The target is a T9SS type A sorting domain-containing protein from Hydrotalea, possibly a single domain of it.

Target sequence: MFPNPVRASLTIQLPDSIHLSNTFITITNLDGRRIITLHPNSLSPLISTTHWAAGMYLVTIYEGTKKIAVQQIIKYN

Starting antibody Fv, numbered sequentially along each chain: VH: QVQLVESGGGLVKPGGSLRLSCAASGFTFSLKSMTWIRQAPGQGLEWVSWISNLSELKYYADSVKGRFTISRDNAKNSLFLQMNSLRVEDTAVYYCARLADTGAFAVWGQGTTVTVSS VL: DIQMTQSPSSLSASVGDRVTITCRASQSIGTLLNWYQQKPGKAPKLLIYAASNLQSGVPSRFSGSGSGTDFTLTISSLQPEDFATYYCQQIDSRGRFTFGQGTRLEIK

Modelled complex:
Amino acid sequence: MFPNPVRASLTIQLPDSIHLSNTFITITNLDGRRIITLHPNSLSPLISTTHWAAGMYLVTIYEGTKKIAVQQIIKYN
Amino acid sequence: QVQLVESGGGLVKPGGSLRLSCAASGFTFSLKSMTWIRQAPGQGLEWVSWISNLSELKYYADSVKGRFTISRDNAKNSLFLQMNSLRVEDTAVYYCARLADTGAFAVWGQGTTVTVSS
Amino acid sequence: DIQMTQSPSSLSASVGDRVTITCRASQSIGTLLNWYQQKPGKAPKLLIYAASNLQSGVPSRFSGSGSGTDFTLTISSLQPEDFATYYCQQIDSRGRFTFGQGTRLEIK
């Protein structure tokens, strides 16, 4: 996931082997409050982060019910 | 009354092990990321480790990586630090603290003292 | 890794003085810089979070400013209870925390 830290946008690079039709991504703050749920239509979805508060966020990638990855990212102003 | 209470500190020889505990009350523990911070006698603050609310992410300072293990039991509102292969430089007061979205620590325990000495 | 350098390491001041403590990061950290006060034998207390936000219950004589690499904690009129050690602290994009080495504020 890049850039990290983010300022205006975030790109999430998915594995080439992932099944997009069964994939979703959640972005939460550190307290688990969901900010975004995304169903990607490409292997490299782009998300605007311009309006995010500065701080720590968790990005979780799911394929079906299975967590594929969890990563911490930092939003800077 | 948000409260964090550390325990398990003591005197141990180099190479020994200790397990620290932190009991949490007054908030929904399973929603909060948690942290260990230490302070050697007469020295500044040093971050040790943090753990996400569901234990999905665990981070360690380089000085403790491979020797210390952070864990939590959300059913018992408890945070733990397993400290193995202890060294004299691990001598410190160990605090548990609640981690906020801004990377700040607004809630701290009172600390528990670990002394590593021959 | 990001190093945090505080200046000065120690300082003496009188009640009523305006006091300024600085913290410099080795690379930009945006506004994710927090300030703490610690008195002997006690846990640190959060004063300022995210560079400039006053924590609940902290007197308004405390203020923070800065962004990028240079940050300042200001006490506008020093009180007797403000004699303590002050720390800055940051979180980096690798999930690691760093504290400054501390500034000890003593009565003149």

All structures and binding effects described here are computed predictions, not measurements.

## Trial 1: Light-chain G30L

Light-chain G30L comes out far behind the starting design in the prediction, so the parent sequence stays unchanged. The glycine in CDR-L1 only grazes target Y76, and leucine finds no lasting contact. Elsewhere, heavy-chain K32, heavy-chain W50 and light-chain L32 lose their packing against target D31, Q72 and A54, respectively. Such scattered losses suggest that the larger residue shifts the whole fit.

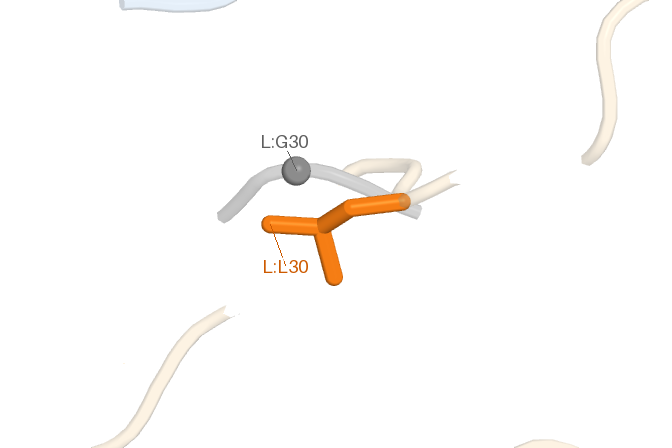
Light-chain G30L, with the old binder laid onto the new pose, the old residue gray and the new orange; target residues, blue in these close-ups, are too distant to appear. Throughout, dashed lines are the polar contacts of just the one model drawn; some don't hold up in repeat predictions, and the text doesn't count them.

## Trial 2: Heavy-chain A100Y + light-chain S93H

With heavy-chain A100Y + light-chain S93H, the prediction is about level with the parent sequence, which is retained. In CDR-H3, tyrosine only brushes target L30 and M56, as alanine does. In CDR-L3, histidine keeps serine's packing against target N4 and P5, along with a backbone hydrogen bond to N4 that needs no particular side chain. Heavy-chain E56 adds contact with target K67, without evident benefit.

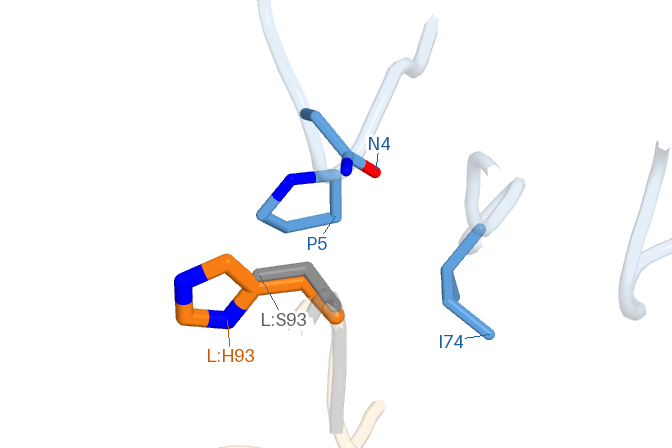
Light-chain S93H beside target N4, P5 and I74.

## Trial 3: Heavy-chain A100V

Heavy-chain A100V leaves predicted binding essentially unchanged and is not kept. Valine, like alanine and tyrosine, stays at the margin of target L30 and M56. Extra hydrophobic bulk generally helps only when it is buried against something.

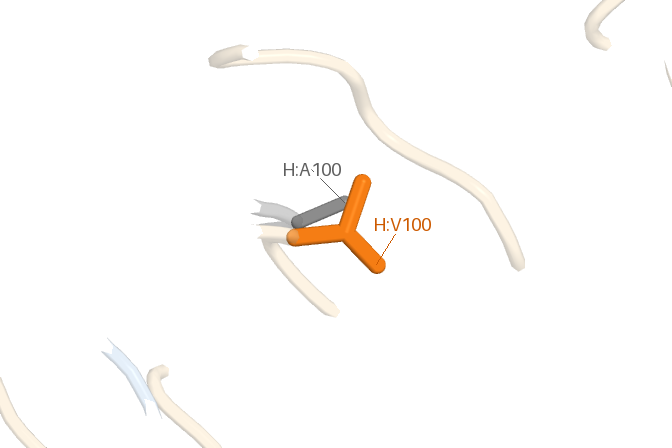
Heavy-chain A100V, with no target residue near enough to draw.

## Trial 4: Light-chain G30F + D92Y

The light-chain G30F + D92Y variant is expected to be a much weaker binder and is dropped. Originally, G30 skims target Y76, while D92 in CDR-L3 skims target Q72 and I74. The variant cannot be placed reliably on the target, so its contacts are unknown. The aromatic rings may crowd this edge, but the trial cannot separate their effects.

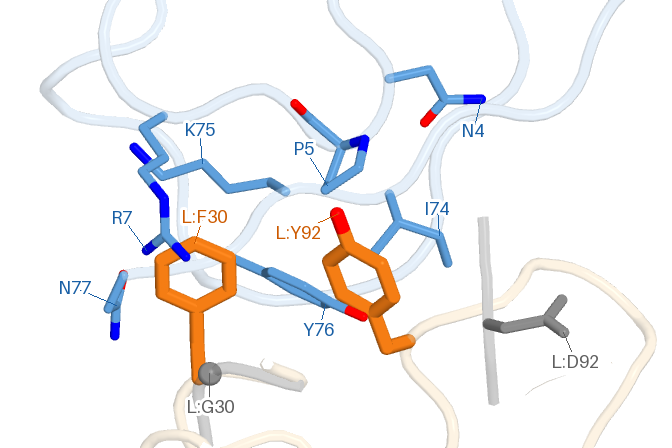
Light-chain G30F + D92Y laid onto the earlier design's pose, near target N4, P5, R7 and I74 through N77.

## Trial 5: Heavy-chain Y59W + light-chain S93N

Heavy-chain Y59W + light-chain S93N falls far behind in the prediction and is discarded. Tyrosine in CDR-H2 has a glancing contact with target Q72, and tryptophan holds none consistently. Asparagine still rests against target N4 and P5, but the hydrogen bond made by the binder's backbone gives way to one directed at the backbone of N4. These modest changes neither explain so large a drop nor single out a culprit.

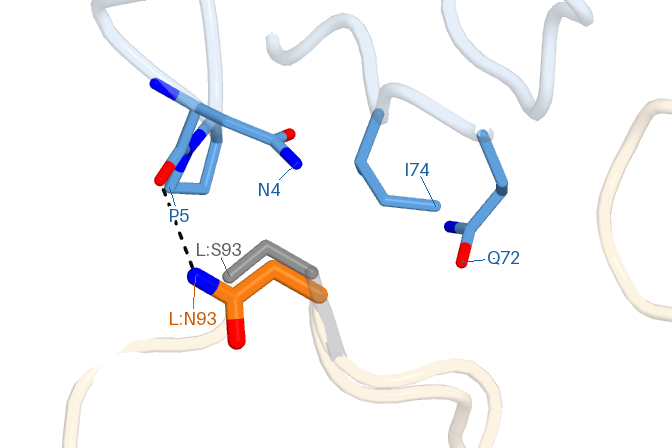
Light-chain S93N with target N4, P5, Q72 and I74.

## Trial 6: Heavy-chain S33N

Heavy-chain S33N is expected to give a weaker binder, so serine stays. This CDR-H1 serine sits against target L30, which asparagine hardly reaches. Neighboring heavy-chain K32 loses its packing against target D31, although heavy-chain D101 picks up contact with L30. A larger polar group probably fits poorly beside the target's leucine.

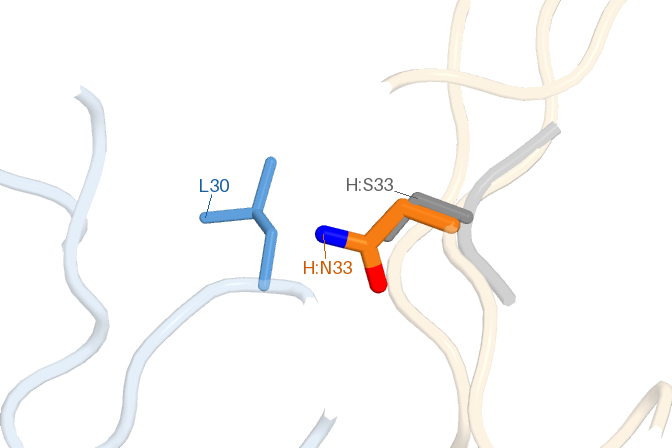
Heavy-chain S33N next to target L30.

## Trial 7: Heavy-chain E56M + light-chain S93Y

The prediction puts heavy-chain E56M + light-chain S93Y behind the parent sequence, and neither mutation is kept. Glutamate in CDR-H2 forms a salt bridge with target K67 and lies against target V70. Methionine touches both but has no charge to offer the lysine. Tyrosine preserves serine's contacts with target N4 and P5, making the lost salt bridge a plausible, though untested, cause.

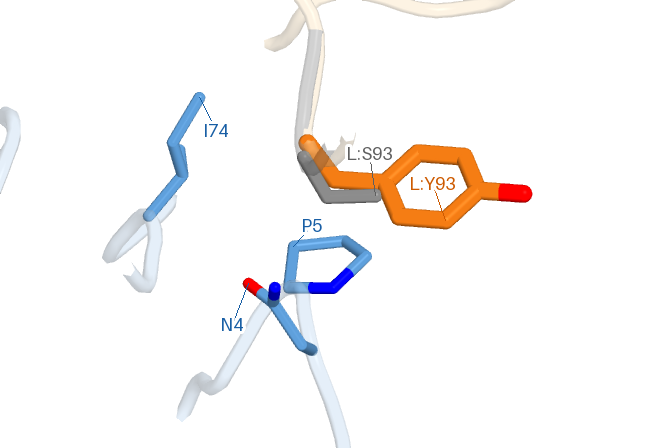
Light-chain S93Y alongside target N4, P5 and I74.

## Trial 8: Heavy-chain G103Y + light-chain G95S

A much weaker binder is expected from heavy-chain G103Y + light-chain G95S, and the pair is set aside. G103 in CDR-H3 lightly touches target M56, while G95 in CDR-L3 hydrogen bonds through its backbone to target Q72. No dependable binding arrangement emerges for the variant. Glycine allows close approaches and unusual backbone angles, and either replacement could take those away.

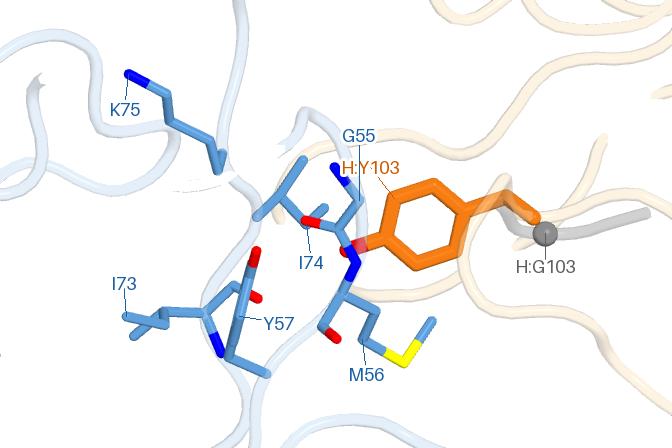
Heavy-chain G103Y near target G55, M56, Y57, I73, I74 and K75.

## Trial 9: Light-chain D92E

Light-chain D92E comes out behind in the prediction and is not adopted. Glutamate keeps aspartate's charge and its faint contact with target I74, but loses the one with target Q72. Light-chain F97 newly meets target M56. The contacts offer little explanation, though negative charge alone is evidently not enough here.

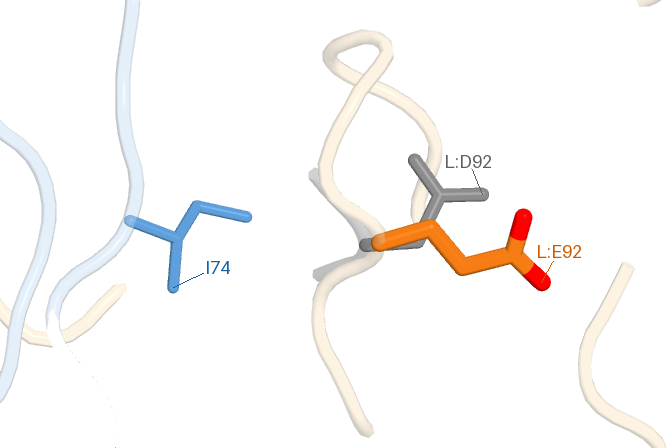
Light-chain D92E beside target I74.

## Trial 10: Light-chain D92S

The light-chain D92S variant is expected to be a weaker binder, so aspartate remains. Serine makes the same marginal contacts with target Q72 and I74, which leaves the decline unexplained. Since both a longer acid and a small neutral residue fall short, aspartate's particular shape and charge may help organize CDR-L3.

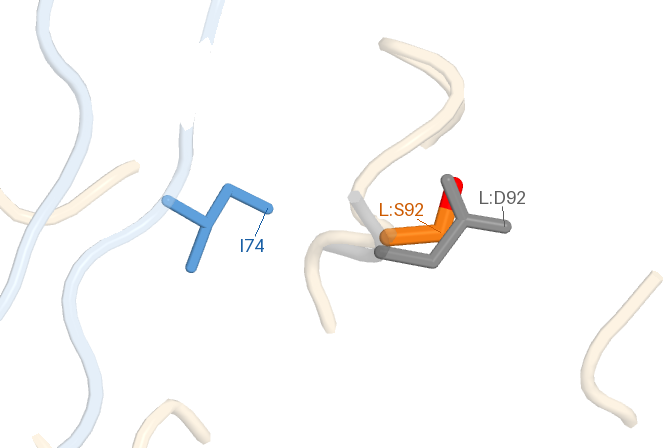
Light-chain D92S beside target I74.

## Trial 11: Light-chain G30F

On its own, light-chain G30F trails the parent sequence in the prediction and is rejected. Phenylalanine lies against target R7 and Y76, where glycine only grazes Y76. Across the interface, however, heavy-chain D101 trades its hydrogen bond to the backbone of target L30 for packing. As with leucine, added bulk seems to disturb distant contacts. The decline is smaller than in trial 4, suggesting that light-chain D92Y adds to the damage there.

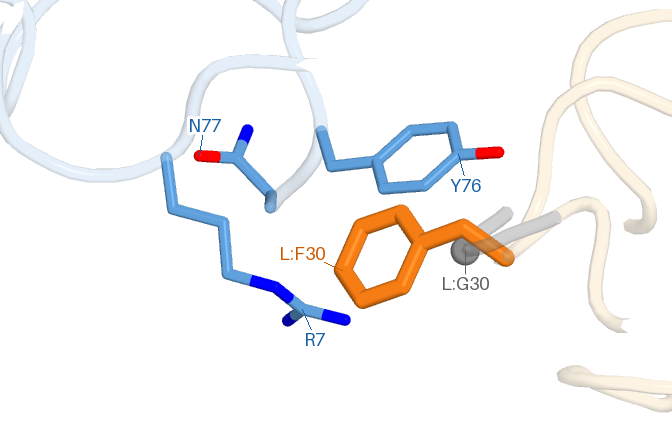
Light-chain G30F with target R7, Y76 and N77.

## Trial 12: Light-chain G95R

Light-chain G95R lands far behind in the prediction, and glycine is retained. Arginine leans on target Q72 but loses the backbone hydrogen bond to it, and light-chain S93 lets go of target N4. Light-chain T31 and I91 gain backbone hydrogen bonds to target N77 and Y76, respectively, and light-chain F97 reaches target M56. The light chain appears to settle differently, with new contacts that fail to replace the old.

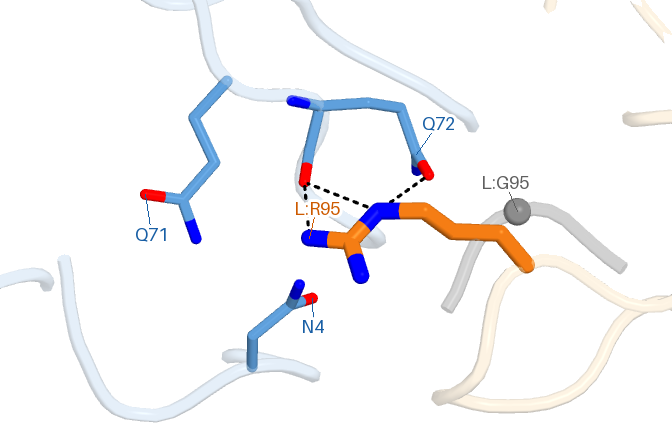
Light-chain G95R near target N4, Q71 and Q72.

## Trial 13: Heavy-chain S33R + light-chain G30I

Heavy-chain S33R + light-chain G30I is expected to make a far weaker binder and goes no further. The mutations enlarge small residues next to target L30 and Y76, respectively, and the modelled complex is too uncertain to read contacts from. Larger residues have already fared poorly at each position alone, so both may contribute.

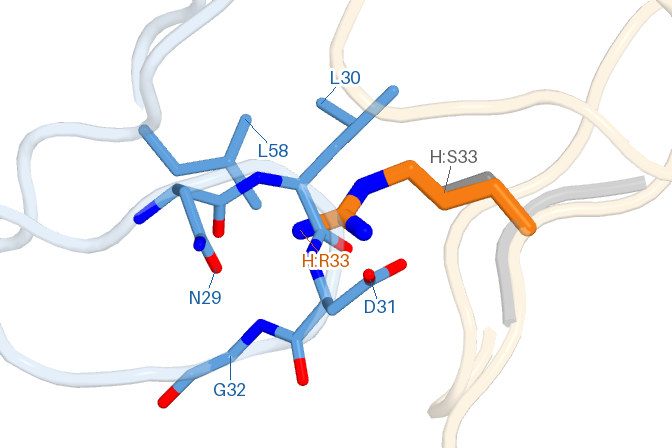
Heavy-chain S33R laid onto the earlier design's pose, among target N29, L30, D31, G32 and L58.

## Trial 14: Heavy-chain E56D + D101S

Heavy-chain E56D + D101S comes out ahead in the prediction and becomes the parent sequence. The shorter acid at position 56 keeps the salt bridge with target K67 and the contact with target V70, and now also nestles against K67.

In CDR-H3, D101 hydrogen bonds to target N29 and the backbone of target L30, but puts a negative charge near target D31. Serine gives up those bonds, rests against N29 and L30, and preserves the backbone-to-backbone hydrogen bond with target M56. Elsewhere, light-chain F97 gains contact with M56, and light-chain S93 loses target P5. Relief of charge repulsion is a reasonable explanation, but neither mutation is tested alone.

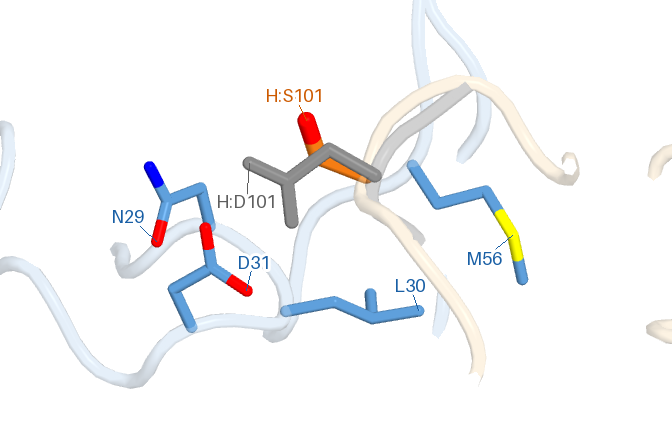
Heavy-chain D101S with target N29, L30, D31 and M56.

## Trial 15: Heavy-chain K32R

Adding heavy-chain K32R is expected to produce a stronger binder, and the mutation is kept. The CDR-H1 lysine forms a salt bridge with target D31 in the starting design, but only lies against it in the current parent sequence. Arginine keeps that contact and restores the bridge, probably helped by the reach and broad hydrogen-bonding edge of its guanidinium group.

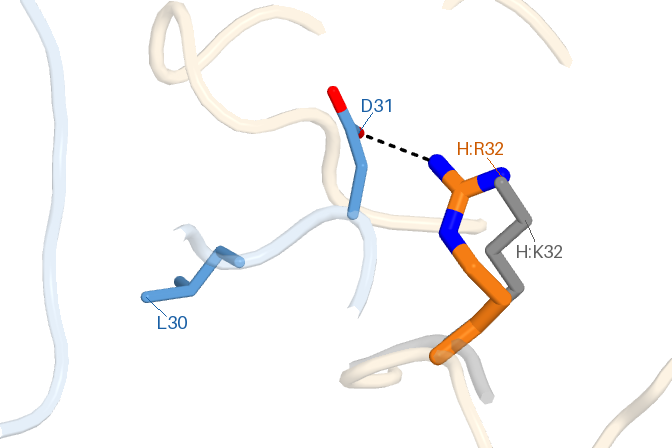
Heavy-chain K32R beside target L30 and D31.

## What this target wants

The best design carries heavy-chain K32R + E56D + D101S. It comes out far ahead of the starting design in the prediction, with a confidently modelled interface.

Final sequence: VH: QVQLVESGGGLVKPGGSLRLSCAASGFTFSLRSMTWIRQAPGQGLEWVSWISNLSDLKYYADSVKGRFTISRDNAKNSLFLQMNSLRVEDTAVYYCARLASTGAFAVWGQGTTVTVSS VL: DIQMTQSPSSLSASVGDRVTITCRASQSIGTLLNWYQQKPGKAPKLLIYAASNLQSGVPSRFSGSGSGTDFTLTISSLQPEDFATYYCQQIDSRGRFTFGQGTRLEIK

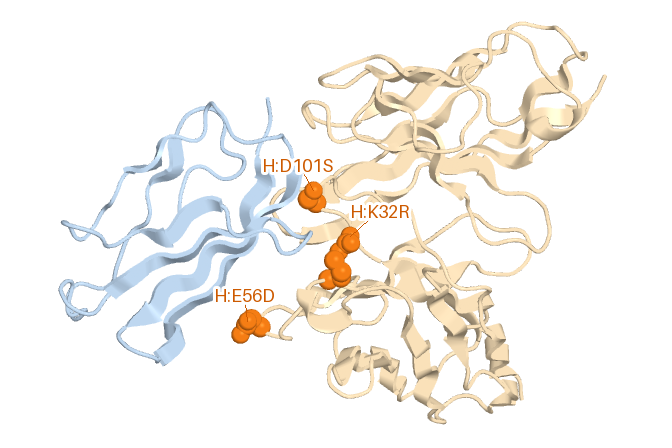
The final complex, with the target pale blue, the binder pale orange and the side chains that differ from the start as orange spheres.

The predictions favor matching the target's charges. Target D31 suits arginine at heavy-chain 32 and a small neutral residue at heavy-chain 101, where serine hydrogen bonds to it in the final model. Target K67 suits an acid at heavy-chain 56. The choices at 56 and 101 are supported only as a pair.

The modelled hydrophobic center is target L30 and M56, covered by heavy-chain W50 and L99, with light-chain I91 and F97 also meeting M56. Heavy-chain L57 lies along target V70 to Q72, and light-chain L32 covers target A54, G55 and Y76. These large, mostly nonpolar residues are never varied, so the case for them rests on contacts alone. Backbone hydrogen bonds complete the fit, linking heavy-chain S101 to target M56, light-chain S93 to target N4 and light-chain G95 to target Q72.

The predictions also favor keeping serine at heavy-chain 33, glycine at light-chain 30 and 95, and aspartate at light-chain 92. Heavy-chain 100 tolerates larger residues without gain. Avoid placing an acid against target D31 or enlarging the small residues that seem to set the fit, even where extra bulk makes new contacts.